This site on haloacetate dehalogenase from Alcaligenaceae posed a mixed chemical problem: exposed prolines and other nonpolar groups, which need covering, lay among arginines, lysines and aspartates, which need water or polar partners. A 73-residue minibinder had to accommodate both. All structures and binding effects described here were computed rather than measured.

Target sequence: MAIRAIAFDVFGTLVRIARPRRPYRRLLRLLQAQGRPPQPDDAARLMARPLTLAQAVQALDARLPPATLAALQAELDIELASITAFPDTALALPALRARGLRIALCSNLAAPYGPPALARLPLRPDFCAWSYAAGAIKPQAAIYTYLCEGLGCAPDEVLMIGDTPKADLHGPRAFGMQACLLDRQGRATAGATHLRSLMEVEDRVG

Starting binder: MTRDELVADVVAYGRLLLARLVRRPGPTEASFAVLAVGFINLLPPDADAGEKSRVEAELQRAFDEELARARRE

Predicted starting complex, target first:
């Protein structure tokens, strides 16, 4: 089937965090140290609703002293300010758009990361399947449904590109999409559909 | 803390949660996939596909072990 759209994962694929502070991991560790039992769906709960950091604490049924929350917020702000595009993002996305392909994002992320990441891209995507907007995270089928409906494409007309095997390769394929794993360092288990850079995406469209 | 230590810490945290997951009713493998991908977001943000593949494999082994343990109980 002919590819009509490319859907990109964002962090590790289109942009990176130049000054990592990992505020959401720190949040979960703080809550565990304070006696909150970790829950299997904690990460999904943080990413499947449009929550600020303060709202995320409430969503985990927890409380933090205001100074502690302010310190985590400051760490988050440092990360958000440090988001930067990979060099090949600036070349690849316009080239794909020029071929008449629709460009979408499909990302598991906490809501504060969405707008700053989008601001670093060389163009506005045709659709953003943010986990916090879809109410689901990859590899749940609901986020791929949300993506395909937003693009107006059948699953087999959409090529997913990302660097997480379950979320960006196997999950999309199980849903009926096309998918390639972006493996910039070449260190993943070998597969025929691995790419070393975004410049290779055009070769897989046909 | 080194990269290997950070990865091991995330896997140890994941194993704790897998013990809880396997005792829940419903489609356990689908729930595992969601949990595993959620933990990928806790890795250092510069983790590449190779590191993510390795963590997925480690979490899969831990899941299989916890599922087998739960069935013996």
């Amino acid at each position: 089937m002919a590819i009509r759209a490319i859907a990109f994962d964002v962090f590790g694929t289109l942009v990176r965090i130049a000054r990592p502070r990992r505020p959401y991991r720190r949040l979960l560790r703080l809550l565990q140290a304070q006696g909150r039992p970790p829950q299997p769906d904690d990460a999904a709960r943080l990413m499947a609703r449009p929550l600020t950091l303060a709202q995320a604490v409430q969503a985990l049924d927890a409380r933090l002293p205001p100074a502690t929350l302010a310190a985590l917020q400051a760490e988050l702000d440092i990360e958000l300010a440090s988001i930067t595009a990979f060099p090949d993002t600036a070349l690849a996305l316009p080239a794909l758009r020029a071929r008449g392909l629709r460009i979408a994002l499909c990302s598991n992320l906490a809501a504060p990361y969405g707008p700053p990441a989008l601001a670093r891209l060389p163009l506005r995507p045709d659709f953003c399947a943010w986990s916090y907007a879809a109410g689901a995270i990859k590899p749940q089928a609901a986020i791929y449904t949300y993506l395909c409906e937003g693009l107006g494409c059948a699953p087999d007309e959409v090529l997913m590109i990302g660097d997480t095997p379950k979320a960006d390769l196997h999950g999309p394929r199980a849903f009926g999409m096309q998918a390639c794993l972006l493996d910039r360092q070449g260190r993943a288990t070998a597969g025929a559909t691995h790419l070393r850079s975004l410049m290779e995406v055009e070769d897989r469209v046909g | 803390m080194t990269r290997d230590e950070l990865v091991a810490d995330v896997v140890a945290y994941g194993r704790l949660l897998l013990a809880r997951l396997v005792r829940r009713p419903g489609p356990t493998e689908a729930s595992f996939a969601v949990l595993a991908v959620g933990f990928i977001n806790l890795l250092p943000p510069d983790a590449d596909a190779g590191e993510k593949s390795r963590v997925e494999a480690e979490l899969q082994r831990a899941f299989d072990e916890e599922l087998a343990r739960a069935r013996r109980e």

Binder helix 1 ran past the target's Arg25, Arg29 and Pro38–Pro40 loop, helix 2 reached target Met47 and Lys166, and helix 3 met target Asp163. Each design mutated the baseline, the best binder so far.

## Design 1

Leu6Asp+Leu16Ala+Ala33Phe+Asn41Glu changed helices 1 and 2. Leu16 had rested on target Pro38 and Asn41 on target Met47, while Leu6 and Ala33 only grazed the surface. Predicted binding suffered badly.

Asp6 formed salt bridges to target Arg22 and Arg25, Phe33 met target Lys166, and Glu41 turned to target Asn108. Ala16 scarcely reached the proline, so lost nonpolar cover may have contributed.

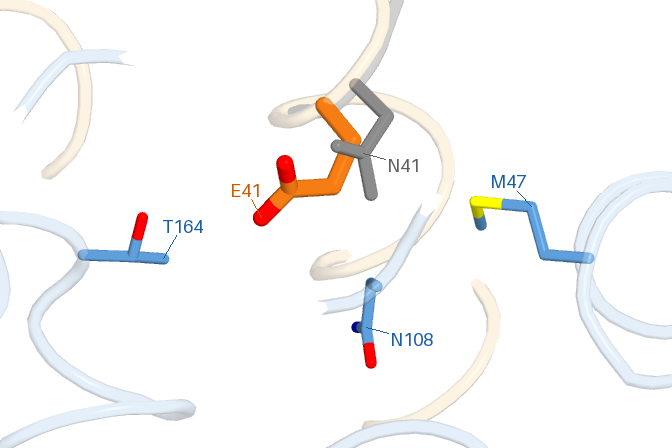
Asn41Glu, with the old side chain gray, the new one orange, and target Met47, Asn108 and Thr164 blue. In every panel, a dashed line is a polar contact in that particular model; the description keeps to bonds found in a majority of the models.

## Design 2

Asp9Glu+Ala33Phe+Asn41Ile+Leu42Met altered the same helices. Asp9 had paired with target Arg25 and Arg29, and Leu42 had lain against target Arg25 and Leu28. Carrying these mutations, the binder was predicted to bind far worse than the baseline.

Glu9 and Ile41 gained partners and Phe33 again met target Lys166, while Met42 lost target Leu28. The contacts did not explain so large a drop.

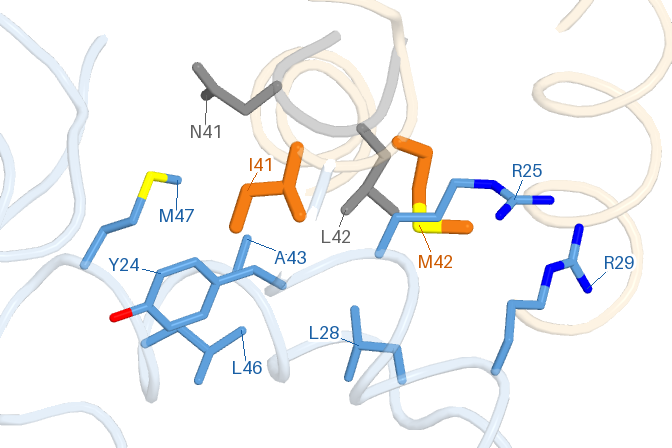
Leu42Met and Asn41Ile with target residues including Tyr24, Arg25, Leu28 and Met47.

## Design 3

Leu17Trp+Arg24Met+Ala33Leu+Ala36Gln replaced a helix 1 leucine that covered target Pro38, Gln39 and Pro40. Binder Arg24 had skimmed that last proline, and Ala36 had touched target Lys166. The variant was likely much looser than the baseline.

It could not be placed reliably on the target. Tryptophan may have been too bulky for the proline loop, though its effect was not isolated.

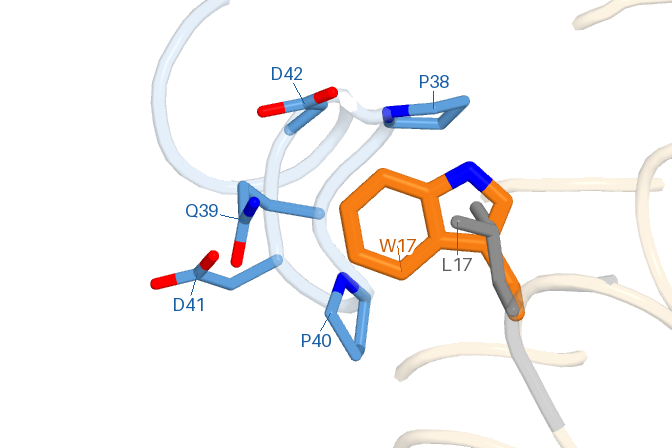
Leu17Trp laid onto the earlier pose, beside target Pro38 through Asp42.

## Design 4

Asp9Met+Tyr13Leu+Arg20Lys+Glu56Asp replaced the arginine-paired Asp9, the tyrosine against target Gln32 and Pro38, and two residues hydrogen-bonded to the target backbone, Arg20 at Pro38 and Glu56 at Lys166. The variant showed sharply reduced binding in the prediction.

Met9 lost the salt bridges, Leu13 kept only the proline, and Lys20 lost the hydrogen bond. Asp56 paired with target Lys166, so I suspected the damage lay in helix 1.

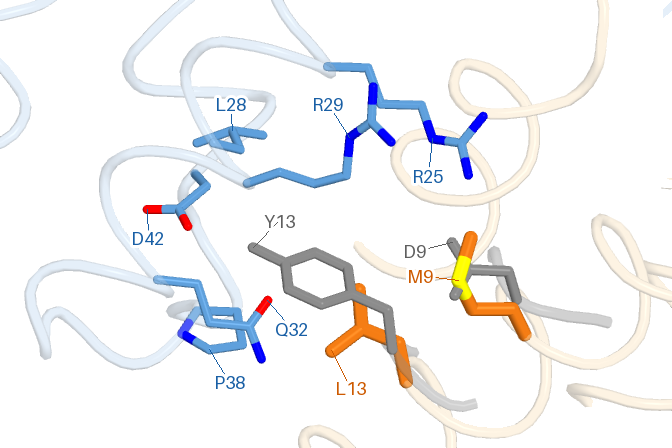
Tyr13Leu and Asp9Met with target residues including Arg25, Arg29, Gln32 and Pro38.

## Design 5

Leu17Glu alone changed the leucine covering the target's proline loop. With this mutation, affinity was expected to fall steeply.

No dependable binding arrangement emerged. Proline rings offer a carboxylate nothing in exchange for the water it sheds, which probably made glutamate a poor substitute.

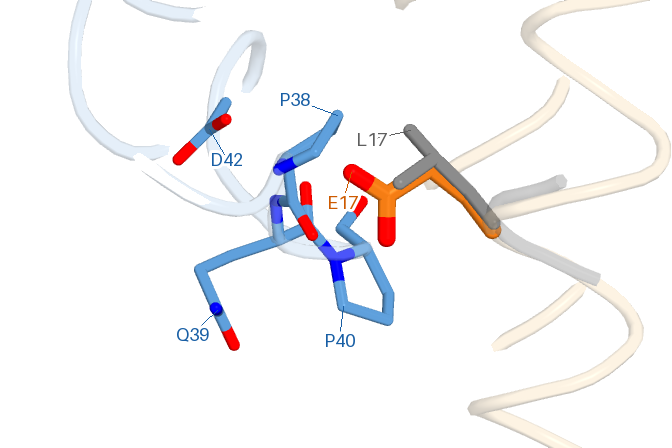
Leu17Glu laid onto the earlier pose, beside target Pro38, Gln39, Pro40 and Asp42.

## Design 6

Ser53Lys replaced a helix 3 serine that brushed target Pro165 and Ala188. All told, the variant was predicted to bind much more weakly.

The binder sat differently, and Lys53 found no lasting partner. Added positive charge may have been unwelcome near target Arg187.

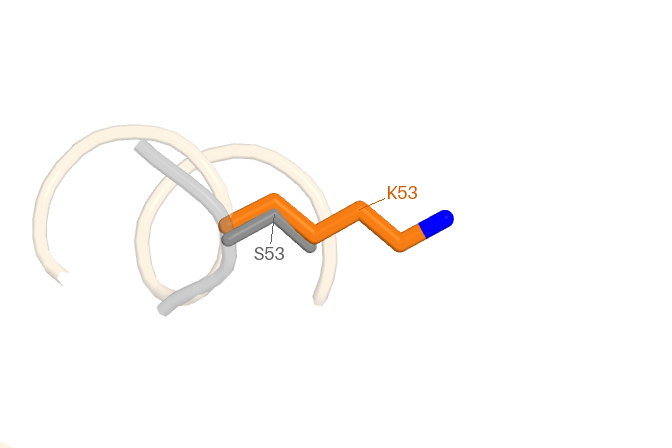
Ser53Lys with the old binder laid onto the new pose and no target residue near enough to draw.

## Design 7

Leu16Phe+Leu21Gly+Ala47Gly+Glu56Gln changed the leucines on target Pro38 and Pro40, a loop alanine near target Asp163, and the glutamate against target Pro165 and Lys166. Modelled binding suffered heavily.

The binder's placement was too uncertain to read contacts. Glycine at position 21 could have both uncovered the proline and loosened helix 1.

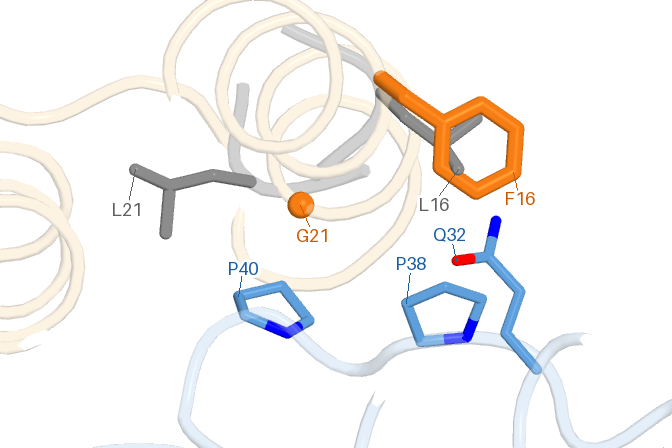
Leu16Phe and Leu21Gly laid onto the earlier pose, with target Gln32, Pro38 and Pro40.

## Design 8

Asn41Asp+Leu43Tyr+Glu56Asp+Glu66Met spanned helices 2 and 3. Asn41 had touched target Met47, Leu43 had grazed target Arg22, Glu56 had bonded to the backbone of target Lys166, and Glu66 had no regular partner. Carrying these mutations, the binder was predicted to bind better, and it became the baseline.

Asp41 added a hydrogen bond to target Asn108. Tyr43 lay against target Arg25 and Leu28 and hydrogen-bonded to target Arg29, Asp56 formed a salt bridge with target Lys166, and Met66 stayed unengaged. Binder Leu42 now nestled among target Tyr24, Ala43, Leu46 and Met47. Tyrosine's ring and hydroxyl plausibly suited the partly greasy, partly charged arginines, but no single mutation could be credited.

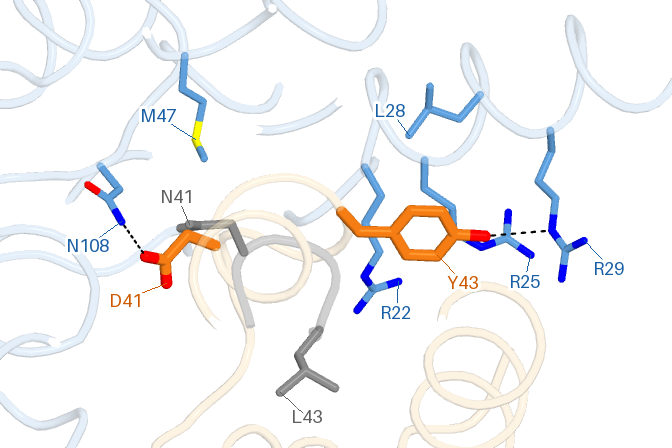
Asn41Asp and Leu43Tyr with target residues including Arg25, Arg29, Met47 and Asn108.

## Design 9

Asp9Ser+Tyr13Gln+Arg20Gln+Asp41Gln put neutral polar groups where the binder had engaged the target's Arg25, Arg29, proline loop and Asn108. The result was likely far looser than the baseline.

The binder relocated, with Gln13 at target Pro50, Gln20 at target Thr52, Gln41 at target Cys128 and Ser9 unpartnered. Probably too many anchors had gone at once.

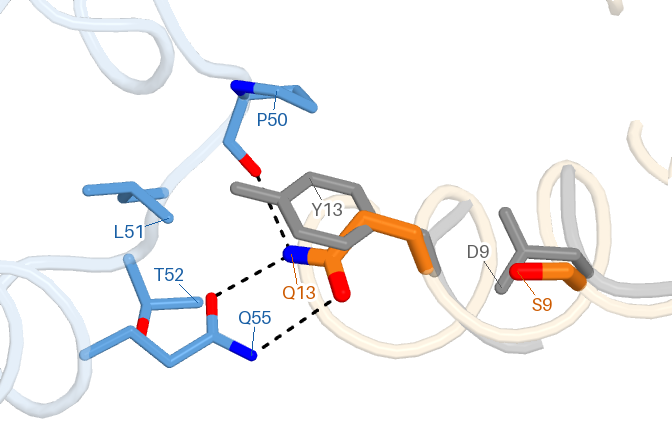
Tyr13Gln and Asp9Ser, the old binder laid onto the new pose, with target Pro50, Leu51, Thr52 and Gln55.

## Design 10

Ala33Phe alone enlarged a helix 2 residue resting against target Lys166. The variant showed greatly reduced computed binding.

Phe33 touched the same lysine, and the contacts gave no clear cause. The bulk may have been hard to accommodate, and may also have burdened designs 1 and 2.

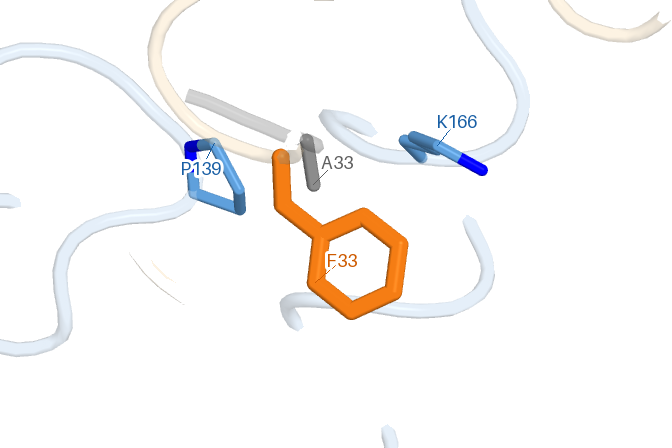
Ala33Phe with target Pro139 and Lys166.

## Design 11

Leu16Asp+Asp41Gln+Leu42Ile+Asp46Trp changed residues that contacted, respectively, the target's Pro38, Asn108, nonpolar patch around Tyr24, and Arg22. Affinity was expected to drop sharply.

Gln41 still hydrogen-bonded to the asparagine and Ile42 kept the patch. Asp16, however, hardly reached the proline, and Trp46 gave up the binder loop's salt bridge to the arginine, making those two the likelier causes.

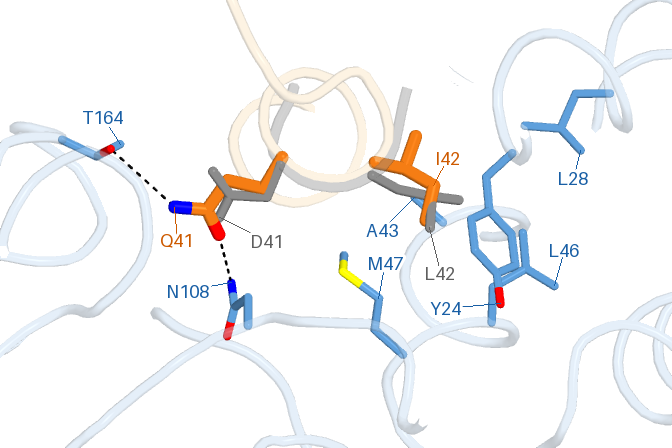
Leu42Ile and Asp41Gln with target residues including Tyr24, Met47, Asn108 and Thr164.

## Design 12

Ser53Asp changed a helix 3 serine that had no consistent partner in this baseline. Overall, the variant was predicted to bind more strongly, and it was carried forward.

Asp53 formed a salt bridge with target Arg187, while binder Asp48 and the Gly50 backbone gained hydrogen bonds to target Gln185. Together with the earlier lysine result, this suggested that charge complementarity mattered here.

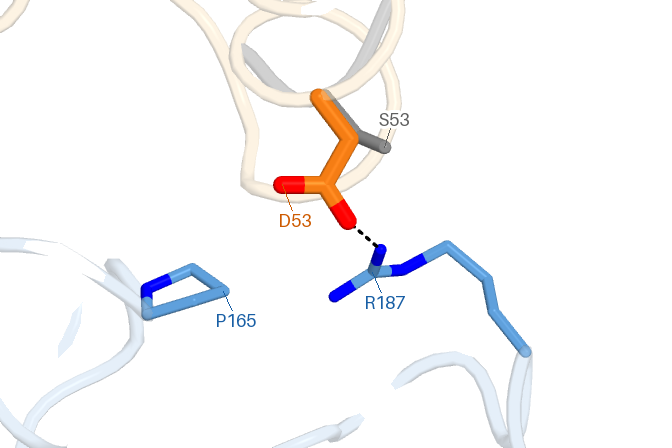
Ser53Asp with target Pro165 and Arg187.

## Design 13

Tyr13Phe+Leu17Glu+Leu35Met+Lys52Arg involved all three helices. Tyr13 had spanned target Leu28, Arg29, Gln32 and Pro38, both leucines had touched target Pro40, and Lys52 had paired with target Asp163. Predicted binding suffered severely.

The binder shifted. Arg52 kept the salt bridge, but Phe13 retained only target Arg29, and Glu17 and Met35 disengaged. As in design 5, glutamate probably disrupted the hold on the proline loop.

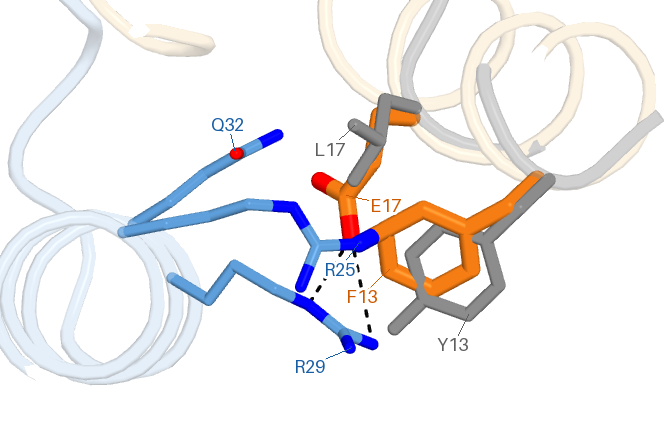
Tyr13Phe and Leu17Glu, the old binder laid onto the new pose, with target Arg25, Arg29 and Gln32.

## Design 14

Pro44Gln replaced a loop proline at the fringe of target Arg22. Carrying it, the binder was predicted to bind much like the baseline, which was retained.

Gln44 was just as peripheral, although binder Pro45 gained contact with target Tyr113. The proline's rigidity at position 44 seemed dispensable.

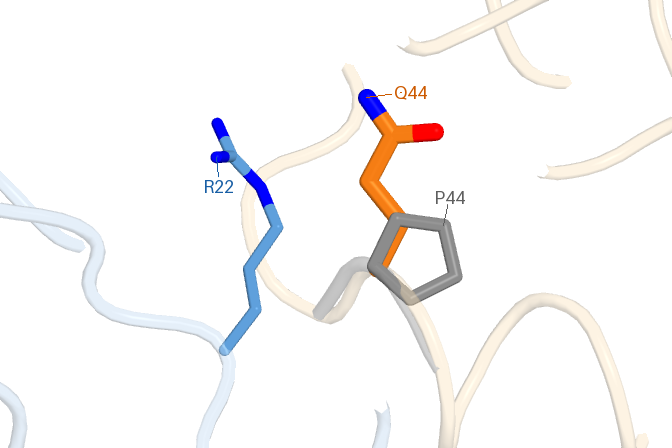
Pro44Gln with target Arg22.

## Design 15

Arg3Gln+Ala33Glu+Val34Leu+Leu42Met replaced an arginine near the like-charged target Arg22, plus helix 2 residues touching the target's Lys166, Ile137 and Tyr24 patch. The variant was likely much looser than the baseline.

Gln3 removed the charge apposition and the other three kept their partners, though contacts elsewhere with target Pro20, Leu28 and Gln185 were lost. Larger side chains may have nudged helix 2, but the cause remained unclear.

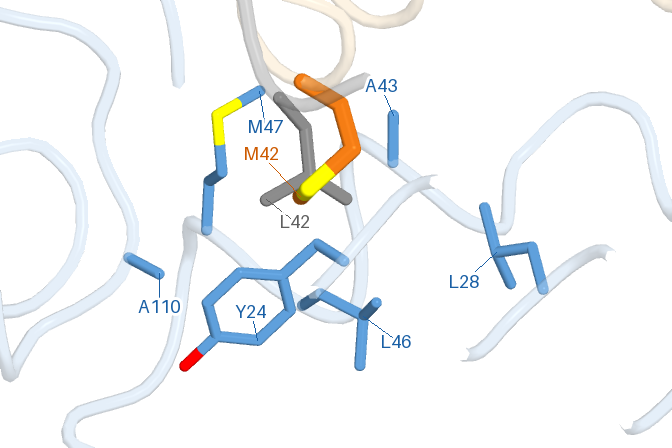
Leu42Met with target residues including Tyr24, Ala43, Leu46 and Met47.

## What the predictions favored

The best binder was design 12, carrying Asn41Asp+Leu43Tyr+Ser53Asp+Glu56Asp+Glu66Met. Its predicted binding was far better than the starting binder's, and its interface was modelled with confidence.

Final binder: MTRDELVADVVAYGRLLLARLVRRPGPTEASFAVLAVGFIDLYPPDADAGEKDRVDAELQRAFDEMLARARRE

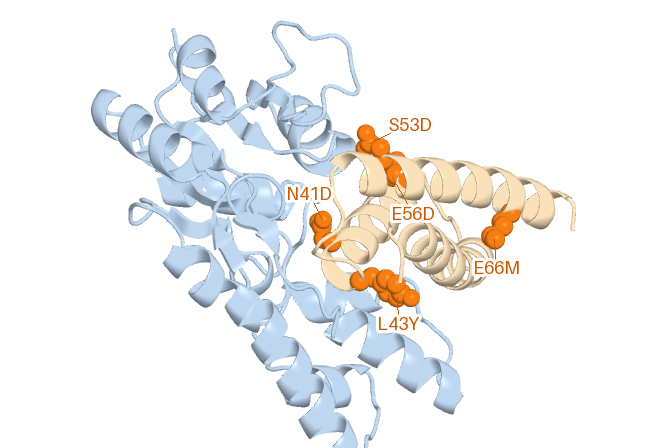
The final complex, with the target pale blue, the binder pale orange and the mutated side chains as orange spheres.

On binder helix 1, the predictions favored leucines at 16, 17 and 21 over the target's prolines, flanked by an acidic residue at 9, Tyr13 and Arg20. On helix 2, they favored a small Ala33, a hydrogen-bonding Asp41, Leu42 in the nonpolar patch and Tyr43 against the target's arginines. Further along, they favored matched charges, with binder Asp46, Lys52, Asp53 and Asp56 facing target Arg22, Asp163, Arg187 and Lys166, respectively.

Much of this rested on grouped mutations. Single mutations gave the clearest predicted preferences: aspartate rather than lysine at 53, no glutamate at 17 and no phenylalanine at 33.